# Mutating an antibody Fv against a charged, helical site on FliS

The site on FliS, a flagellar protein from Alphaproteobacteria, posed a problem of mixed chemistry. Its helices and an adjoining loop placed aspartates beside lysine, arginine, histidine and several aliphatic side chains. Covering such a surface strips water from charged groups, a cost that a binder has to repay through its own contacts.

The target sequence: MNKYVGKQAYRNSAVSTPRIEDAHGAITVCLDTLLHNLKILADGPDQTSELYGKITSKCLTALYILQTSLDFEKGGVISDNLFKLYEYVKYQVLATSKKEAANLDQAIEVVTEITTTWRSIS

The starting Fv: VH: EVQLVESGGGLVRPGRSLRLSCTVSGFPISSRAISWVRQAPGKGLEWISFIVNIDNGLTKEYAASVKGRFTISRDDSKNIAYLQMNSLKTEDTAVYYCTRGRRYGTKPSRRSSFSVWGQGTTVTVSS VL: DIQMTQSPSSLSASVGDRVTITCRTSQDISEKLAWYQQKPGKAPKLLIFDTRYPYTGVPSRFSGSGSGTVFTLTISSLQPEDFAAYYCQQYDSVPPTFGQGTRLEIK

A model of the two together, with the target as the first chain:
Amino acid sequence: MNKYVGKQAYRNSAVSTPRIEDAHGAITVCLDTLLHNLKILADGPDQTSELYGKITSKCLTALYILQTSLDFEKGGVISDNLFKLYEYVKYQVLATSKKEAANLDQAIEVVTEITTTWRSIS
Amino acid sequence: EVQLVESGGGLVRPGRSLRLSCTVSGFPISSRAISWVRQAPGKGLEWISFIVNIDNGLTKEYAASVKGRFTISRDDSKNIAYLQMNSLKTEDTAVYYCTRGRRYGTKPSRRSSFSVWGQGTTVTVSS
Amino acid sequence: DIQMTQSPSSLSASVGDRVTITCRTSQDISEKLAWYQQKPGKAPKLLIFDTRYPYTGVPSRFSGSGSGTVFTLTISSLQPEDFAAYYCQQYDSVPPTFGQGTRLEIK
């Protein structure tokens, strides 16, 4: 079983945006936003504190939406696994913001795989 | 503020040498790969060389057009990278840009886009 | 070396126009493609990396797409400050190589 895949892992009505009208599309936008900002963060945000905080905030906001959108009843093990993977990614983002050792390469790889798999089940 | 400032350009005769410097500020150069990219008058961009950081082995690569004549180096304690240009040819006439490669986690950035650029220093090789 | 061919080599457009610039590569580059903007007398600026992701500070009217060997930069509503030269660059293999450039001029 693909541990990253299952529409049942997310609530149908948990995520909405002005431009996205279905749950699959809404999760896709959140994943792409997370991946985009992780890649910017991995470039080393030695920009002003304001820009650095903005990129970190976008990562954490996307992670919050993705985690709170999980349906643990219908998704079962898949939702449990996704939650843990998002926790791992969150840890890497927070470690980076504290100037501590982080593995953003692995975080990007994890989110890339989740995103690619999610898009394949449209 | 992240900045890269190139210096050492000028007018030189063919066969002579010049040393370009790239002084960085706003970040420790030790965390980054540094590249040189040049642009001949009225022409496009040409990558010349890069050097990765010491944590990733100080690997150096050169474009075929300059290999054997140019040497890239870095002094991380001074936040400076260098391009030693020997046996200069008229074809080396260009604006030389120092660039910072995008960091992709901890991996060596041999395969990178260039996120930050200096303003360039002009090298003119003419008799 | 991977050859990069941009089209058109130059174009004229008006403020407000939608503009598309194409970059073709001599082989698949695993979407390791960047776009740069360069104004006269200035250094290039990174616009788009990994085919589709805007770098920090890049206006939302700039977007990138493509896969395989064909990539595009799109400016959805041209502004006066967008008249510049544009370059694509691959970084899938060493040496990294650039397209020959596209000059975008005011009509």
């Amino acid at each position: 079983m693909n541990k990253y895949v299952g529409k049942q892992a997310y609530r149908n009505s948990a995520v909405s945006t002005p431009r996205i009208e279905d749950a699959h599309g809404a999760i896709t936008v959140c994943l792409d936003t997370l991946l985009h900002n992780l890649k910017i963060l991995a470039d080393g945000p030695d920009q002003t504190s304001e820009l650095y905080g903005k990129i970190t905030s976008k990562c954490l906001t996307a992670l919050y939406i993705l985690q709170t959108s999980l349906d643990f009843e219908k998704g079962g093990v898949i939702s449990d696994n996704l939650f843990k993977l998002y926790e791992y990614v969150k840890y890497q983002v927070l470690a980076t913001s504290k100037k501590e050792a982080a593995n953003l390469d692995q975080a990007i790889e994890v989110v890339t795989e989740i995103t690619t798999t999610w898009r394949s089940i449209s | 503020e992240v900045q890269l400032v190139e210096s050492g350009g000028g007018l030189v005769r063919p066969g002579r040498s010049l040393r370009l410097s790239c002084t960085v500020s706003g970040f420790p150069i030790s965390s980054r790969a540094i590249s040189w990219v040049r642009q001949a008058p009225g022409k496009g961009l040409e990558w010349i060389s890069f050097i990765v950081n010491i944590d990733n082995g100080l690997t150096k690569e050169y474009a075929a057009s300059v290999k054997g004549r140019f040497t890239i180096s870095r002094d991380d304690s001074k936040n400076i990278a260098y391009l030693q240009m020997n046996s200069l040819k008229t074809e080396d006439t260009a604006v030389y840009y120092c660039t910072r490669g995008r960091r992709y986690g901890t991996k060596p950035s041999r395969r990178s886009s260039f996120s930050v650029w200096g303003q360039g220093t002009t090298v003119t090789v003419s008799s | 070396d991977i050859q990069m061919t941009q089209s058109p080599s130059s174009l004229s457009a008006s403020v407000g126009d939608r503009v598309t610039i194409t970059c073709r590569t001599s082989q698949d580059i695993s979407e390791k493609l960047a776009w740069y903007q360069q104004k006269p007398g200035k250094a290039p600026k990174l616009l788009i990396f990994d085919t589709r992701y805007p770098y920090t500070g890049v206006p939302s009217r700039f977007s990138g797409s493509g896969s395989g060997t064909v990539f595009t930069l799109t400016i959805s509503s041209l502004q006066p400050e967008d008249f510049a030269a544009y370059y694509c660059q691959q970084y899938d293999s060493v040496p990294p190589t650039f397209g020959q450039g596209t000059r975008l001029e005011i009509k």

All structures and binding effects here, however plausible, were computed rather than measured. Numbering is sequential along each chain, not by an antibody scheme. Binder residues are labelled heavy or light, and all others belong to FliS. Each round tested a mutation on the template, meaning the best design up to that point.

## Round 1: heavy L58I

Heavy L58I was computed to be favorable and became part of the template. Neither leucine nor isoleucine at this CDR-H2 position made a lasting contact with FliS, so direct contacts did not explain the gain. Elsewhere, heavy Arg102 acquired a salt bridge with Asp43 and a hydrogen bond to the Lys39 backbone, and heavy Arg103 bonded to the Ala42 backbone. Light Tyr55 let go of Asp43. The benefit may have come through this rearrangement.

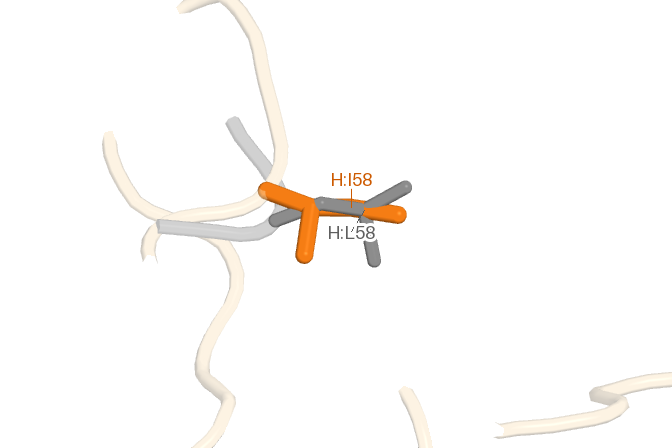
Heavy L58I, with the old binder laid onto the new pose, the old side chain gray and the new one orange; target residues, blue in close-ups, are too distant to appear. Each close-up shows one of several predicted models, with close polar atoms joined by dashes; some don't hold up in repeat predictions, and the text doesn't count them.

## Round 2: heavy R102Q

With heavy R102Q in CDR-H3, computed binding went down. Glutamine still rested against Asp43 but lacked arginine's salt bridge to it and the hydrogen bond to the Lys39 backbone. Heavy Arg100 paired with Asp43 instead, apparently without making up for the missing charge.

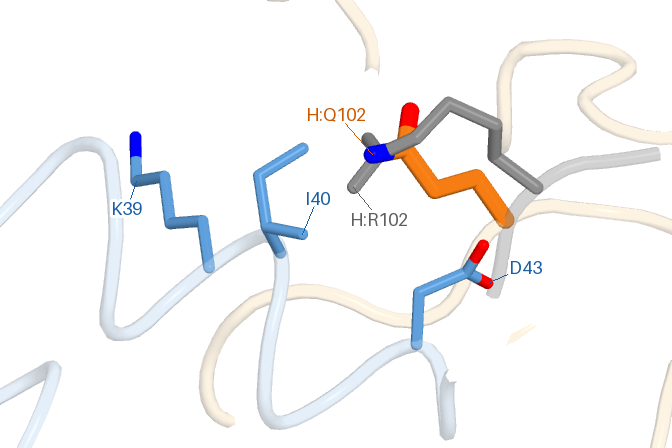
Heavy R102Q beside FliS Lys39, Ile40 and Asp43.

## Round 3: light F49Y

Light F49Y scored far below the template. The framework phenylalanine had lain against Lys39 and Ile40. The mutant could not be placed reliably on FliS, leaving its contacts unknown. An added hydroxyl might have been hard to fit or costly to bury there.

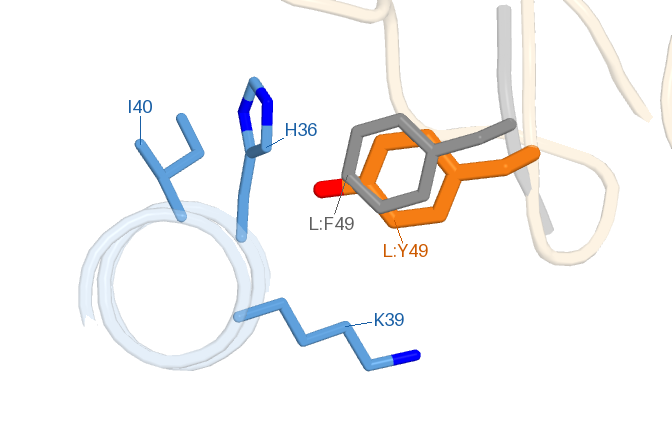
Light F49Y with FliS His36, Lys39 and Ile40.

## Round 4: heavy R100N

The heavy R100N mutant was predicted to bind much more weakly. Neither residue at this CDR-H3 position touched FliS consistently, yet heavy Arg32 lost its salt bridge with Asp43 and heavy Arg103 its hydrogen bond to the Asp43 backbone. Heavy Arg100 may have helped indirectly, by shaping the loop or supplying positive charge near an acidic surface.

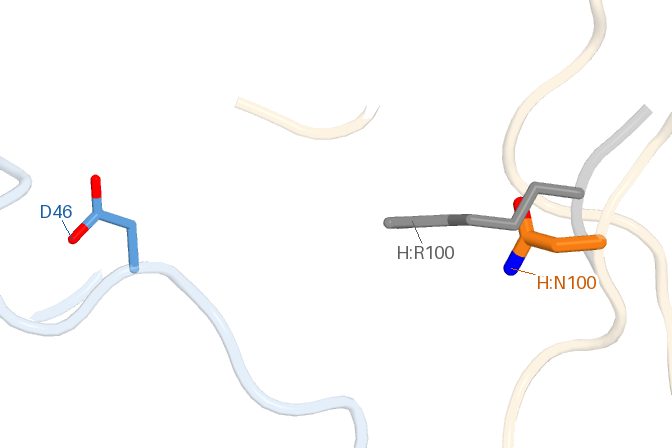
Heavy R100N and FliS Asp46.

## Round 5: light F49L

Computed binding fell sharply with light F49L. Leucine kept the contact with Lys39 but not with Ile40, and the Fv moved on the target. Heavy Arg100 gained a bond to the Gly44 backbone, while heavy Arg32 lost its Asp43 salt bridge, and heavy Arg102 and heavy Arg103 lost their bonds to the Lys39 and Ala42 backbones. Together with the tyrosine result, this suggested a spot fitted to a plain aromatic ring.

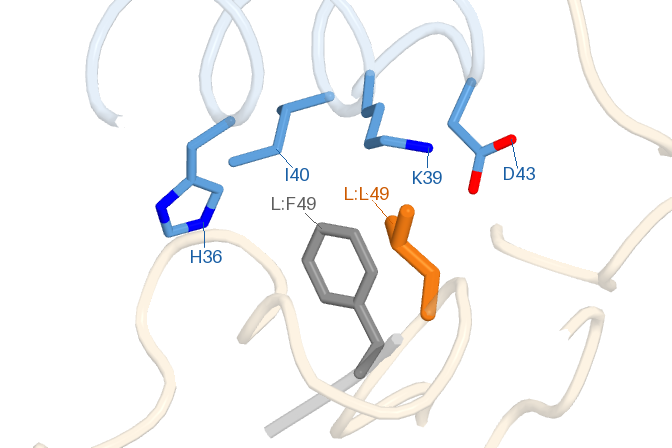
Light F49L among FliS His36, Lys39, Ile40 and Asp43.

## Round 6: light Y53A

Light Y53A, in CDR-L2, was computed to be strongly unfavorable. The tyrosine had covered Leu35, His36 and Lys39 along a FliS helix. No trustworthy pose emerged for the mutant, but a methyl group probably could not replace so broad a packing surface.

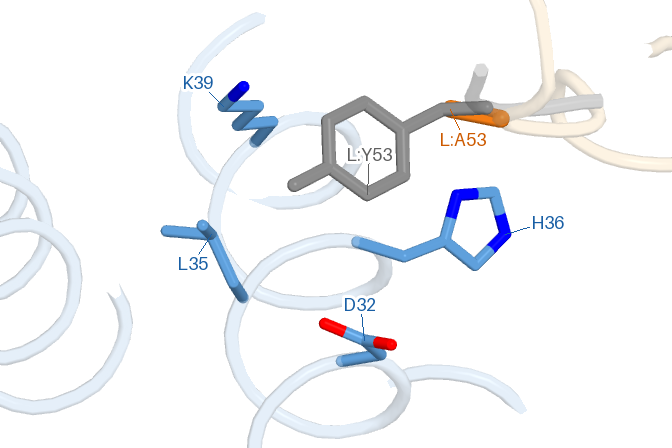
Light Y53A with FliS Asp32, Leu35, His36 and Lys39.

## Round 7: heavy R102F

Heavy R102F scored below the template. The ring leaned on Lys39 and Asp43 but could form neither arginine's salt bridge nor its hydrogen bond to the backbone. Heavy Arg100 and heavy Ser115 picked up polar contacts with Asp43, while heavy Arg103 lost bonds to the FliS backbone. As with glutamine, packing seemed a poor substitute for a well-placed charge.

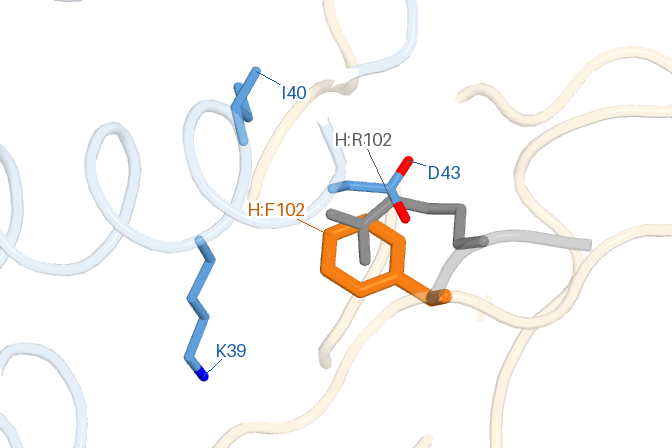
Heavy R102F beside FliS Lys39, Ile40 and Asp43.

## Round 8: heavy G105D

Weaker binding was predicted for heavy G105D. The CDR-H3 glycine had only grazed Ala42, Asp43, Asp105 and Ile108 of FliS. Aspartate met Asn103 and hydrogen-bonded to the Leu104 backbone, but heavy Arg102 lost its salt bridge and heavy Arg103 its bonds to the FliS backbone. Added bulk, lost flexibility or repulsion from the target's aspartates could each have unsettled the loop.

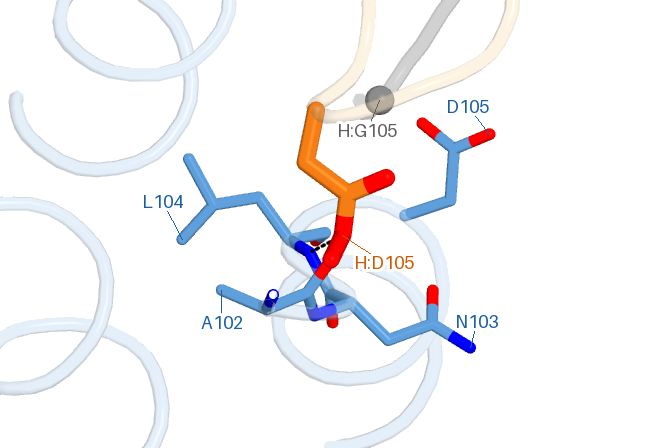
Heavy G105D, with the old binder laid onto the new pose, near FliS Ala102, Asn103, Leu104 and Asp105.

## Round 9: heavy T106W

Heavy T106W was computed to be unfavorable. This CDR-H3 threonine had touched Ala42 and Asp105, hydrogen-bonding to the latter through both side chain and backbone. Tryptophan instead spread over Ala42, Gly44, Pro45 and Thr96 and bonded to the backbones of Leu41 and Ala42. The wider footprint apparently did not repay the loss of Asp105.

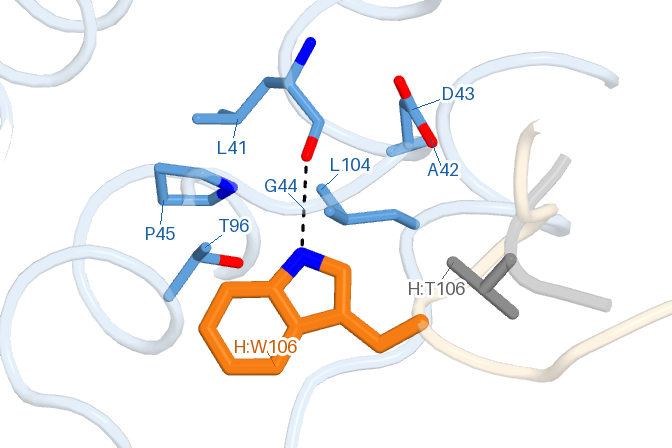
Heavy T106W with FliS Leu41 through Pro45, Thr96 and Leu104.

## Round 10: heavy R32K

Heavy R32K lowered computed binding. The CDR-H1 arginine had packed against Asp43, paired with its carboxylate and bonded to its backbone; lysine kept only the backbone bond. Heavy Arg102 also lost its salt bridge, although heavy Arg100 and heavy Ser115 engaged Asp43. Since charge was conserved, the flat guanidinium group and its spread of hydrogen-bond donors probably mattered.

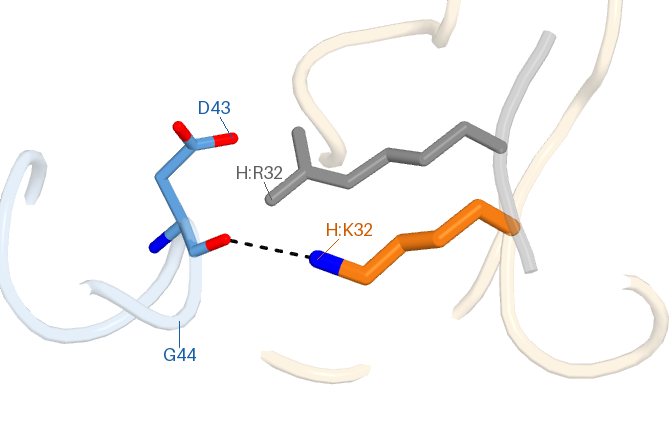
Heavy R32K next to FliS Asp43 and Gly44.

## Round 11: light P54K

The light P54K variant was predicted to bind far more weakly. This CDR-L2 position kept its backbone hydrogen bond to His36, but proline's packing against that histidine disappeared. Across the interface, heavy Thr106 lost its Ala42 contact and its side-chain bond to Asp105. Proline may have provided both a compact surface and a restraint on the loop.

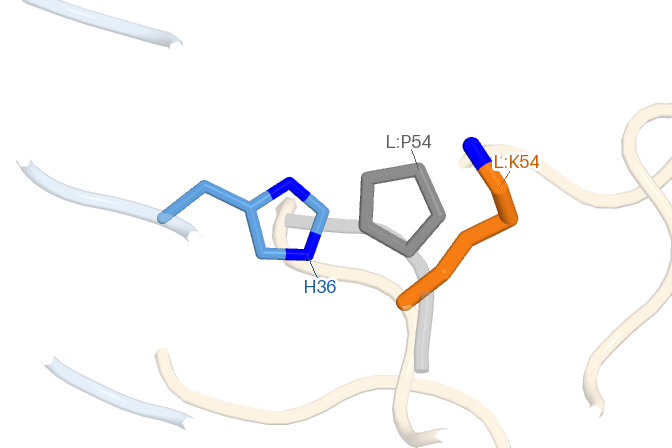
Light P54K and FliS His36.

## Round 12: heavy T106K

Computed binding went down with heavy T106K. Despite its positive charge, lysine formed no salt bridge with Asp105 and merely brushed Ala102, giving up threonine's packing and hydrogen bonds. Like the tryptophan result, this pointed to a short hydroxyl-bearing side chain as the better partner for Asp105.

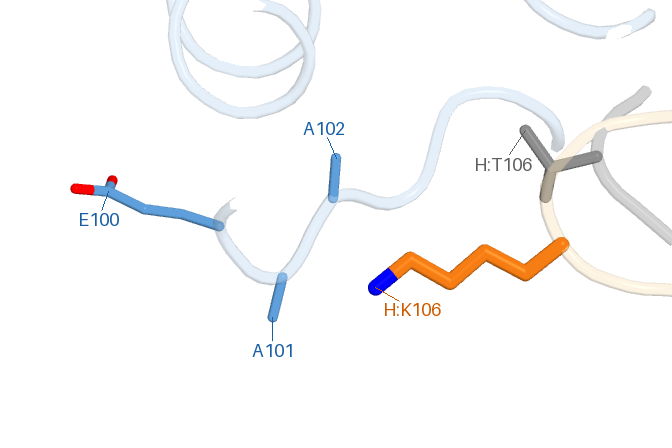
Heavy T106K, with the old binder laid onto the new pose, near FliS Glu100, Ala101 and Ala102.

## Round 13: heavy R103N

Heavy R103N scored about level with the template and was not adopted. The CDR-H3 arginine's side-chain bonds to the Ala42 and Asp43 backbones vanished, while the bond from the binder's own backbone to Asp43 survived. Light Phe49 added contact with His36. The side-chain bonds therefore looked dispensable, which made their loss a weak explanation for earlier declines.

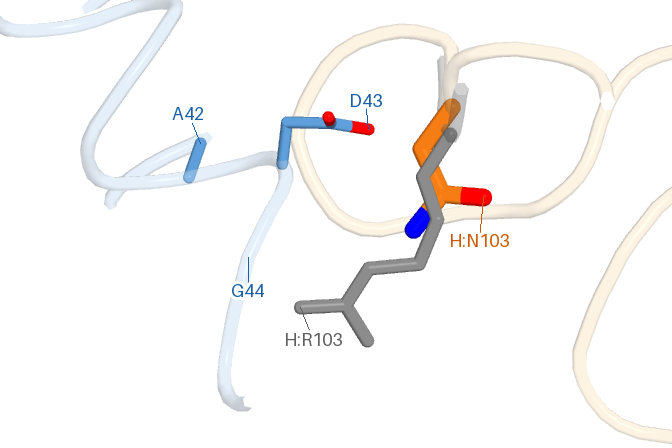
Heavy R103N beside FliS Ala42, Asp43 and Gly44.

## Round 14: light P54H

Light P54H was computed to be highly unfavorable. Like lysine, histidine preserved the backbone bond to FliS His36 without packing against it, and heavy Thr106 again came away from Ala42. Such different replacements behaving alike suggested that losing proline was itself the problem.

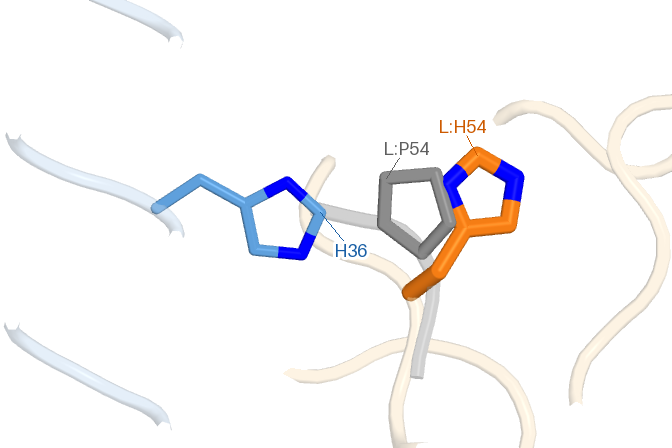
Light P54H next to FliS His36.

## Round 15: light Y53F

With light Y53F, the Fv was predicted to bind more tightly, and the mutation joined heavy L58I in the template. Phenylalanine retained tyrosine's packing against Leu35, His36 and Lys39 and extended it to Asp32. Light Arg52 gained a salt bridge with Asp32, light Phe49 reached His36, and heavy Thr106 reached Leu104. Removing the hydroxyl may have let the ring settle and left Asp32 more accessible to a charged partner.

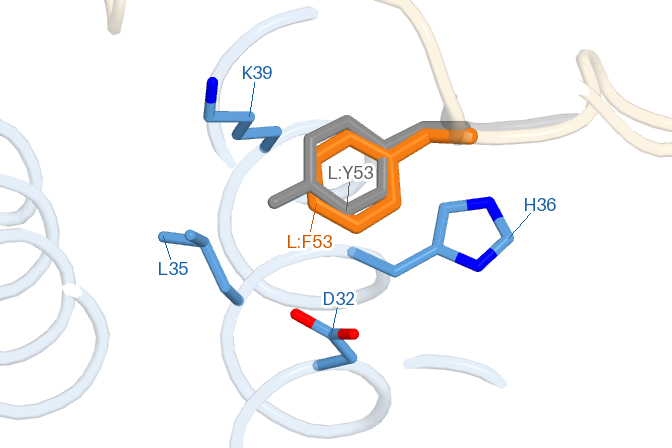
Light Y53F with FliS Asp32, Leu35, His36 and Lys39.

## Round 16: heavy R102Y

Heavy R102Y scored far below the updated template. Tyrosine hydrogen-bonded to the Lys39 and Ile40 backbones and lay against Lys39 and Asp43, but arginine's salt bridge was gone, as were the bonds from heavy Arg103 to Asp43. Heavy Arg100 again paired with Asp43 without rescuing the result. Every neutral replacement tried had fallen short, implying that the charge was needed at this particular position.

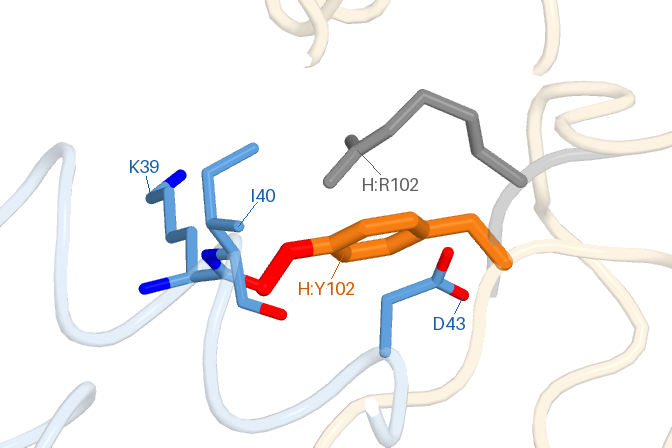
Heavy R102Y beside FliS Lys39, Ile40 and Asp43.

## Round 17: light F53G

Light F53G sent computed binding steeply down. Where the ring had spanned Asp32, Leu35, His36 and Lys39, glycine made only glancing contact with His36. The Fv changed position, and heavy Arg102 lost its bonds to Lys39 and Asp43. In keeping with the alanine result, the ring appeared to help seat the whole binder.

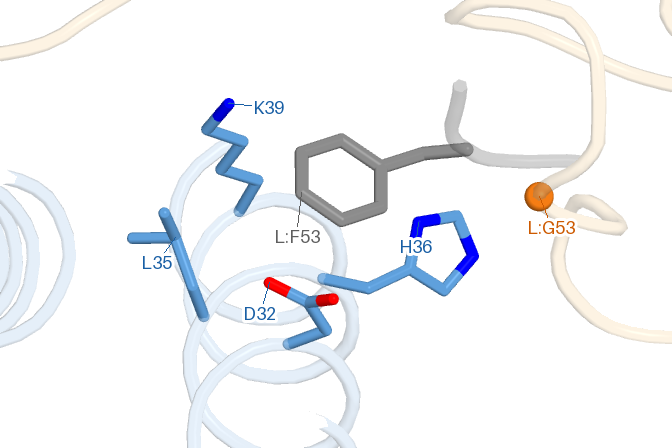
Light F53G with FliS Asp32, Leu35, His36 and Lys39.

## The final design: heavy L58I with light Y53F

The best design carried heavy L58I and light Y53F. It scored far above the starting Fv, and its interface was predicted with confidence.

Its sequence: VH: EVQLVESGGGLVRPGRSLRLSCTVSGFPISSRAISWVRQAPGKGLEWISFIVNIDNGITKEYAASVKGRFTISRDDSKNIAYLQMNSLKTEDTAVYYCTRGRRYGTKPSRRSSFSVWGQGTTVTVSS VL: DIQMTQSPSSLSASVGDRVTITCRTSQDISEKLAWYQQKPGKAPKLLIFDTRFPYTGVPSRFSGSGSGTVFTLTISSLQPEDFAAYYCQQYDSVPPTFGQGTRLEIK

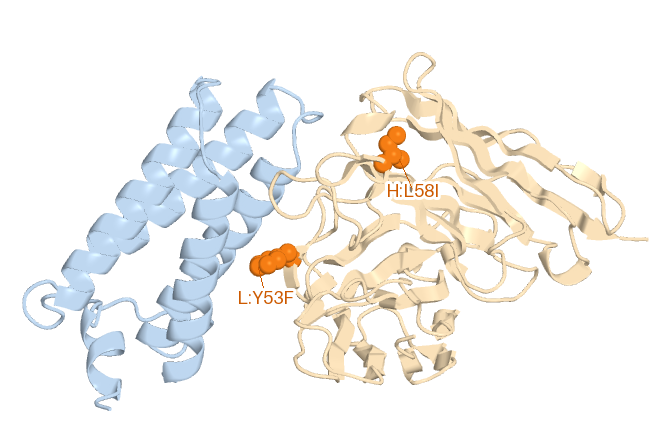
The final complex, with FliS pale blue, the Fv pale orange and the side chains from heavy L58I and light Y53F as orange spheres.

## What the predictions favored against FliS

Along the helix from Asp32 to Ile40, the predictions favored nonpolar rings: light Phe49, light Phe53 and light Pro54. Shrinking either aromatic residue or replacing the proline was very costly, and phenylalanine outscored tyrosine at both aromatic positions. Complementary charges bordered this patch, with light Asp50 at Lys39 and light Arg52 at Asp32, though neither was tested by mutation.

Around Asp43, they favored arginine, specifically heavy Arg32 and heavy Arg102, each able to reach both the carboxylate and the FliS backbone. Heavy Arg100, paired with Asp46 in the final model, was also worth keeping, whereas heavy Arg103 tolerated asparagine. Near Asp105, the preference was for small residues, heavy Gly105 and the hydrogen-bonding heavy Thr106. Away from the interface, heavy Ile58 was favored over leucine for reasons that remained uncertain.

The changes to avoid, according to these predictions, were trading the Asp43 salt bridges for extra packing, treating lysine as equivalent to heavy Arg32, putting acidic or bulky residues in place of the small ones near Asp105, and removing the rings that lay against the helix.